The target is DNA-directed RNA polymerase subunit Rpo8 from a Thermoprotei archaeon.

Target sequence: MSIRVKCSVKDMQRSYIPNVYIAEMDCGDVRIKMDIHEEVRTFDPGDDVAVVISKEVPSYKEGVDYVATGYVVTFRDLENSRRKMIVSLWGFVVVMEAPSELFTEFSPMDKVYMKISKE

Starting minibinder: MEERREELIRRIRELVEEADPEELKKMSEKQLEKLYNAFLIALENPRSIDKLLKIMDDDYELLRIIVRFKVKKGIR

Folding the sequences together gives this model.
């Protein structure tokens, strides 16, 4: 079971953690904010990317795609039937804001994989 | 007040290992006060941590640390 969205990388700012950036992505009615370490960063502002969050191991191109594993931490309800899903990738954070129905197959403590591929 | 910032950093590091010194050194006094108070609450009442995440929602740097704590401690 997976979430698949096409995103434009809008911003990349330095985190307080050395060598880590905070990326912001606009995916239409989905918005993503995430930590990414410089050593595994495969995209830049202005790039279009495909983002997958899956409970199963995704196919990917080693050395090309960004892939990480982690867990759903919690959800935060928002107005207009939207939610934020907060994911931890071993201490790095992903916040995905979307219509709540996008997340119906996900629960706190689910193990997930995140893949980001350049388009 | 650099002395207050250094005292807050010291106190936070005594409470939790999840707060990286490099992150703490970049925080304002207000961020450190908020984080310190959040950890005091979370250690006393772990069930409150999801409410603390809501309060931290507009400060990604603080949000990250609270999330790291929740995951490492296995708090549901």
């Amino acid at each position: 079971m997976s979430i698949r969205v096409k995103c434009s990388v809008k911003d990349m700012q330095r985190s307080y953690i050395p060598n880590v950036y905070i990326a912001e992505m606009d995916c239409g009615d989905v918005r993503i904010k995430m930590d990414i370490h410089e050593e595994v960063r495969t995209f830049d502002p202005g790039d279009d990317v495909a983002v997958v969050i899956s409970k199963e191991v995704p196919s990917y191109k080693e050395g090309v795609d960004y892939v990480a594993t982690g867990y759903v931490v919690t959800f935060r309800d928002l107005e207009n039937s939207r939610r934020k899903m907060i994911v931890s990738l071993w201490g790095f954070v992903v916040v995905m804001e979307a219509p709540s129905e996008l997340f119906t197959e996900f629960s706190p403590m689910d193990k997930v994989y995140m893949k980001i591929s350049k388009e | 007040m650099e002395e207050r910032r250094e005292e807050l950093i010291r106190r936070i590091r005594e409470l939790v290992e999840e707060a990286d010194p490099e992150e703490l050194k970049k925080m304002s006094e207000k961020q450190l006060e908020k984080l310190y108070n959040a950890f005091l609450i979370a250690l006393e009442n772990p069930r409150s941590i999801d409410k603390l995440l809501k309060i931290m929602d507009d400060d990604y740097e603080l949000l990250r640390i609270i999330v790291r704590f929740k995951v490492k401690k296995g708090i549901r």

All structures and binding outcomes here are computed predictions, untested by experiment.

What do E23Y, D57M and R64L do together? Binder E23 rests against target Y16 and I17, D57 forms salt bridges with target R76 and K84, and R64 pairs with target D35 and hydrogen bonds to S15. The substitutions are predicted to destabilize the complex severely, leaving no reliable placement for the binder. Losing charge pairs on two helices is a plausible cause, though no single change can be blamed.

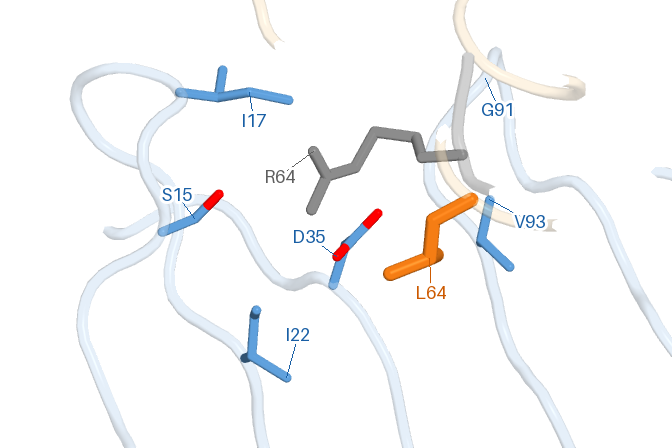
R64L near target S15, I17 and D35, with the old side chain gray, the new one orange and target residues blue. In every panel, a dashed line is a polar contact in that particular model; the text goes by what most predictions agree on, which may be fewer bonds.

How about R68N, replacing a binder arginine that only grazes target I17 and G91? This candidate is a far better predicted binder and becomes the running best. N68 sits against target G91 and hydrogen bonds to its backbone. Glycine leaves its backbone accessible, and a short amide probably meets it more easily than a long, flexible arginine.

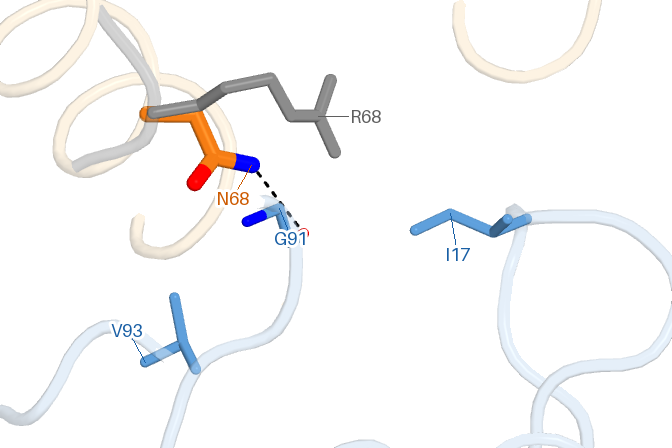
R68N beside target I17, G91 and V93.

What follows from D57V, at the binder aspartate paired with target R76 and K84? It is predicted to be very damaging. Valine touches both residues but cannot form salt bridges, and the binder also loses contacts with target S15, I17 and P18. In this setting, nonpolar contact apparently does not repay the lost charge pairing.

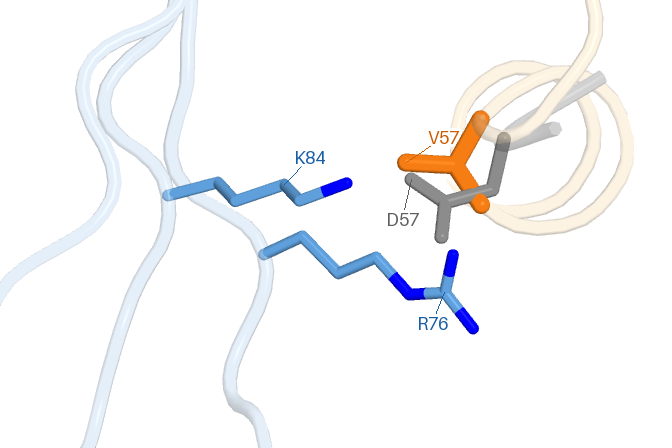
D57V next to target R76 and K84.

Does N37E matter, at a binder position on helix 3 with no lasting target contact? The substitution is predicted to be tolerated, without benefit, and is not kept. Glutamate also stays clear of the target, which likely explains the indifference.

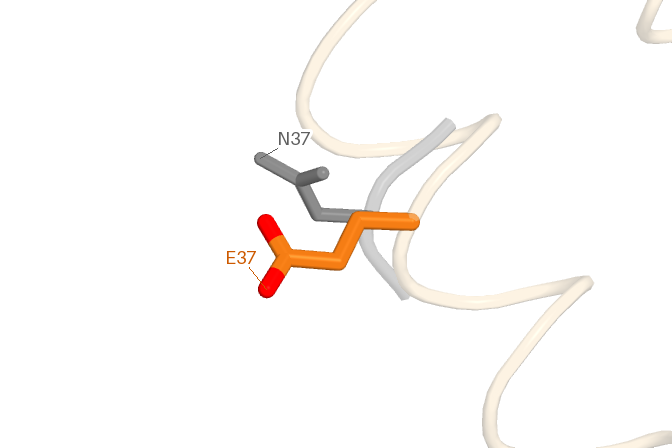
N37E, with no target residue near enough to show.

What of E23V with Y60H? Binder E23 touches target Y16 and I17, while Y60 lies against target I22, K33, M34 and D35, hydrogen bonding to D35 and the V93 backbone. The pair is predicted to stabilize the complex and joins the running best. V23 keeps the same neighbors, and H60 contacts target I22, K33 and V93 while retaining a hydrogen bond to D35. Valine may suit the largely nonpolar Y16 and I17 better than glutamate, but the two effects cannot be separated.

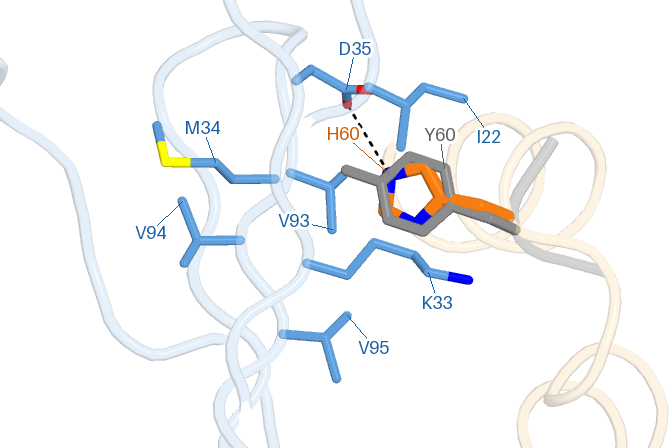
Y60H among target I22, K33, D35 and V93.

How do L53F and E61L fare? Binder L53 skims target T74, R76 and I86, and E61 hydrogen bonds to target S15 and the Y16 backbone. The result is a much poorer predicted binder, with no trustworthy bound arrangement. Leucine's side chain cannot make those hydrogen bonds, and phenylalanine may crowd its surroundings; either could be responsible.

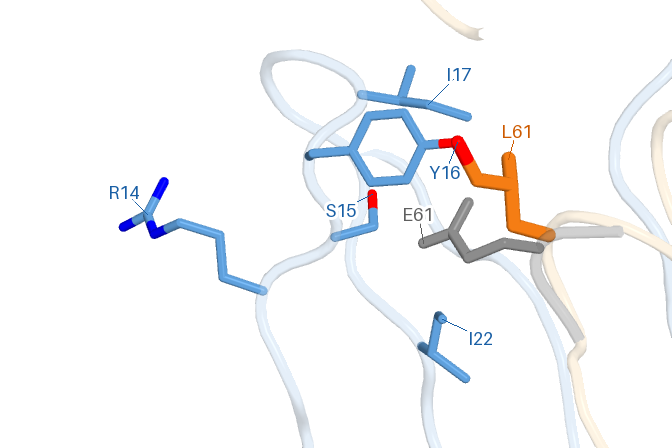
E61L by target S15, Y16 and I17.

Do E29L, L52Q and R76Q shift anything? Binder E29 and L52 have no persistent target partners, and the binder's own R76 just brushes target M109. Predicted binding is about the same, so the running best stands. Q76 settles against M109, positions 29 and 52 stay uninvolved, and hydrogen bonds to target S15 disappear. These sites seem too peripheral to matter much.

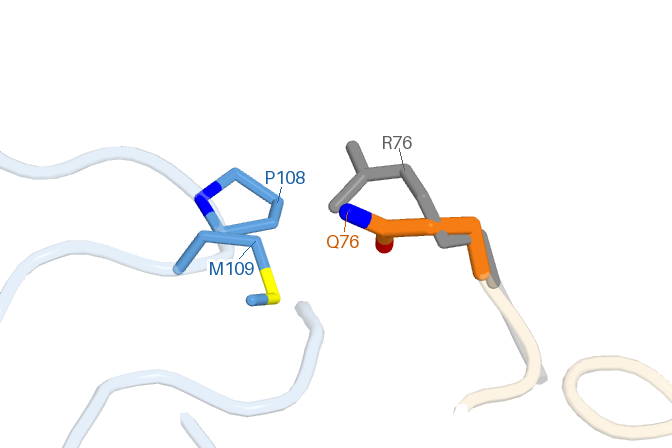
Binder R76Q near target P108 and M109.

What does I75F do in the binder's tail, where isoleucine has no regular contact with the target? It is predicted to be neutral and is set aside. The ring does reach target Y71, V73 and M109, so added contact need not mean improvement. Perhaps holding a loose tail in place costs as much as it returns.

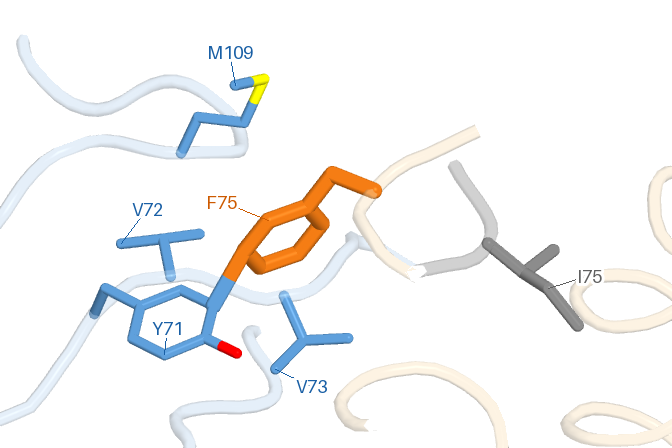
I75F near target Y71, V73 and M109, with the old binder overlaid on the new pose.

How does E22W combine with K54R? Binder E22 has no stable contact in the running best, and K54 leans on target R76. Together they are predicted to destabilize the complex strongly. W22 meets target P18, while R54 stays against R76 and adds a hydrogen bond through its own backbone. These apparent gains do not explain the loss.

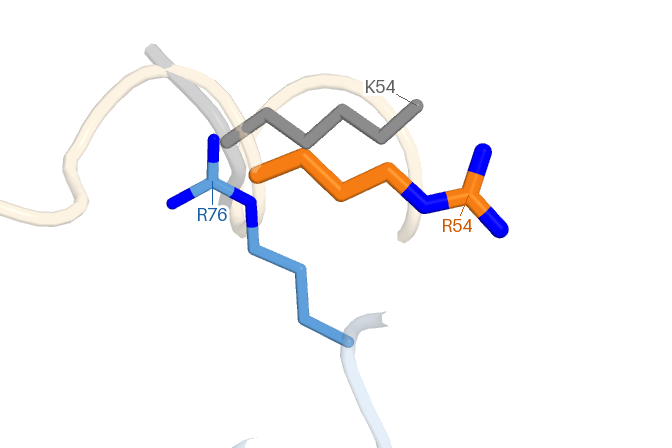
K54R beside target R76.

What happens with D57F and E61Q? Binder D57 pairs with target R76 and K84, and E61 hydrogen bonds to target S15 and Y16. This candidate is a far poorer predicted binder. F57 spreads across target T74, R76, K84 and I86, and binder D58 takes over the K84 salt bridge. Q61 keeps the bond to the Y16 backbone but loses the one to S15. The lost charges may outweigh the ring's extra contact, although neither substitution is tested alone.

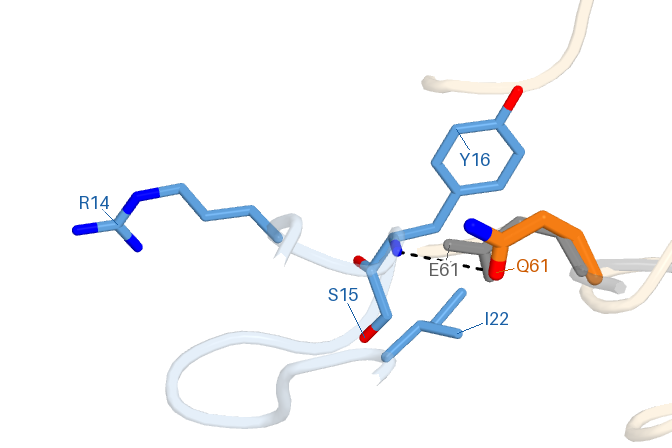
E61Q near target S15, Y16 and I22.

And D57K, reversing the binder charge that faces target R76 and K84? The substitution is predicted to be highly damaging. Lysine hardly reaches R76, and a new salt bridge from binder D58 to K84 does not rescue it. Repulsion from the two positive target residues is the likely reason.

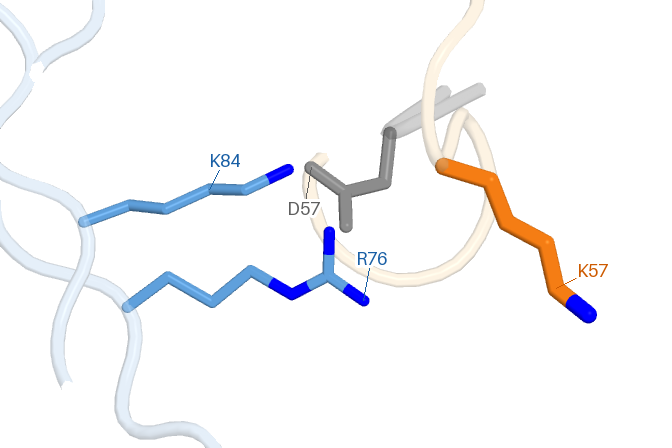
D57K with target R76 and K84.

Is L53I any different from the binder leucine that lightly touches target T74, R76 and I86? It is predicted to be tolerated, and the running best is unchanged. Isoleucine makes similarly faint contact with target V73, T74 and I86, so the two isomers probably do much the same job.

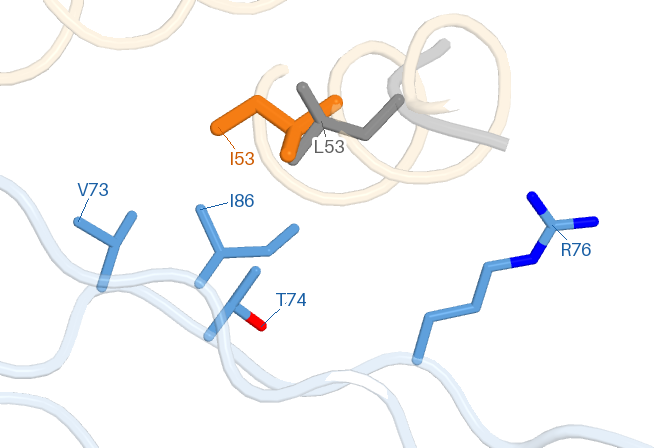
L53I near target V73, T74, R76 and I86.

What does H60W bring, where binder histidine touches target I22, K33 and V93 and hydrogen bonds to D35? The complex is predicted to be about as stable, and histidine stays. Tryptophan preserves those interactions and extends to target M34 and V95, while the binder's hydrogen bonds to target S15 drop away. Tyrosine, histidine and tryptophan all offer a ring that can bond to D35, which may matter more than size.

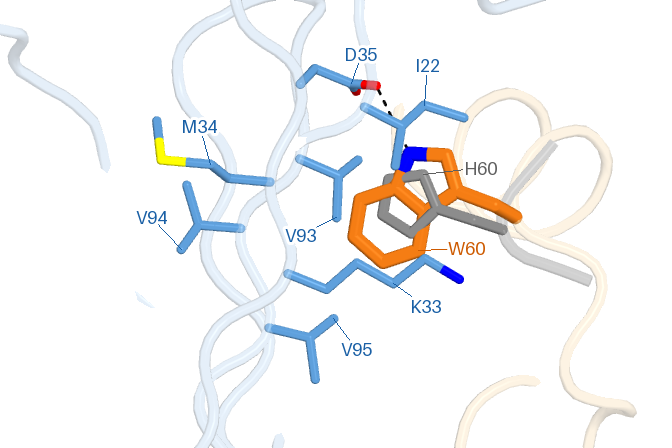
H60W among target I22, K33, M34, D35, V93 and V95.

How about R76Y, at the terminal binder residue that glances off target M109? Predicted binding hardly moves, and the change is not carried forward. Tyrosine lies against M109, as glutamine does, suggesting that this contact is worth little.

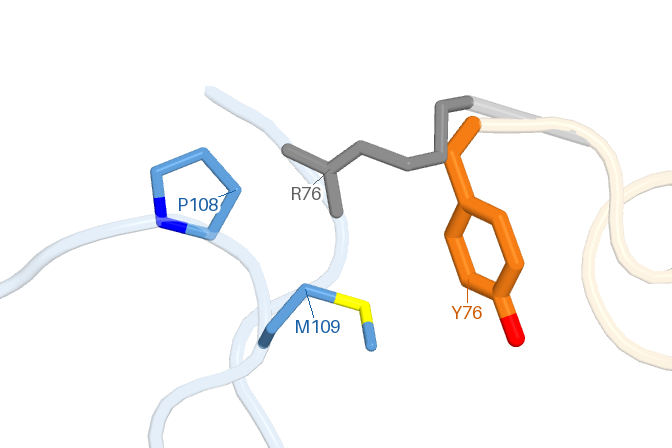
Binder R76Y beside target P108 and M109.

What comes of K54R, D57V and V71M together? Binder K54 touches target R76, D57 pairs with target R76 and K84, and V71 meets target Y71. The combination is predicted to be advantageous and becomes the running best. R54 hydrogen bonds to target T74, the F75 backbone and, through its own backbone, R76. V57 nestles against target K84, I86 and V95, and M71 spans target Y71 and S88. Binder D58 now pairs with K84, while D50 and L53 contact target T74.

Both D57V alone and K54R alongside E22W are predicted to be very damaging, so context matters. Here helix 4 may sit differently, giving valine nonpolar partners while its neighbors handle the polar ones. No one substitution can take the credit.

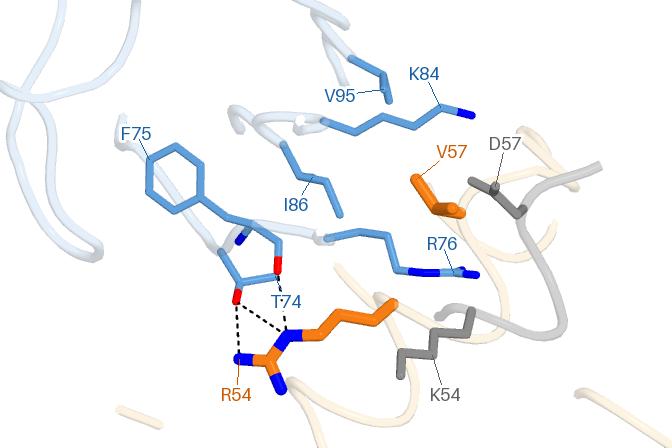
D57V and K54R against target T74, F75, R76, K84, I86 and V95.

Do G74A and I75F change the picture, at two binder tail positions without steady target partners? They are predicted to be tolerated but bring no gain, and neither is kept. A74 brushes target M109, and F75 lies against target Y71, W90 and M109. Again, extra contact from the tail seems to add little.

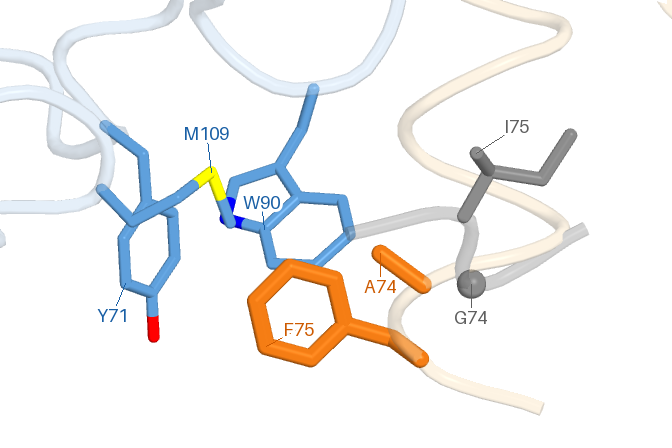
G74A and I75F near target Y71, W90 and M109, with the old binder overlaid on the new pose.

What about L63I with R76I? Binder L63 presses against target I86 and V93, while binder R76 now has no consistent contact. The pair is predicted to destabilize the complex greatly. I63 only skims target I86, V93 and V95, I76 touches target M109, and binder R54 loses its hydrogen bonds to target T74 and F75. Since other replacements at position 76 make little difference, suspicion falls on I63, whose branching near the backbone may disturb the fit.

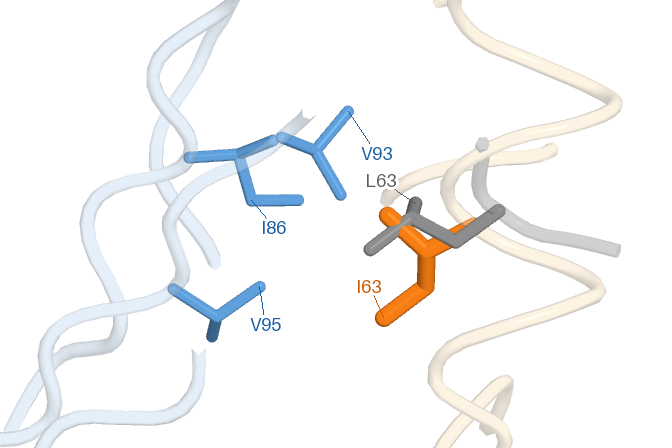
L63I facing target I86, V93 and V95.

The overall best carries E23V, K54R, D57V, Y60H, R68N and V71M. It is a far better predicted binder than the start, with a confidently modelled interface.

Final sequence: MEERREELIRRIRELVEEADPEVLKKMSEKQLEKLYNAFLIALENPRSIDKLLRIMVDDHELLRIIVNFKMKKGIR

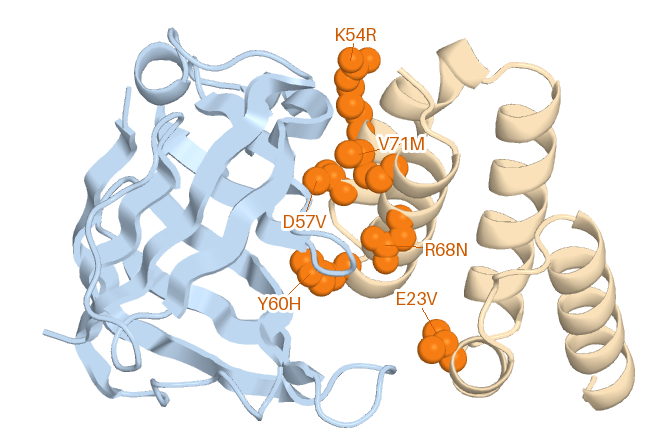
The final complex, with the target pale blue, the binder pale orange and side chains that differ from the start as orange spheres.

The predictions favor a binder whose helix 5 covers the target's nonpolar strand surface and makes polar contacts around it. Binder L63 and V67 cover target V93, with L63 also reaching I86. A hydrogen-bonding ring at 60 and arginine at 64 engage target D35, and a short amide at 68, the clearest single gain, meets the target G91 backbone. Binder E61, with V23, K26, M27 and Q31, holds the target loop around Y16.

On helix 4, the predictions favor either aspartate at 57, facing target R76 and K84, or valine there in the company of R54 and M71, with binder D58 supplying the salt bridge. They disfavor a positive charge at 57, and combinations that strip the charge from 61 or 64 or replace leucine at 63 also fare poorly. Extra bulk at 60 or in the binder's tail adds contact without predicted benefit.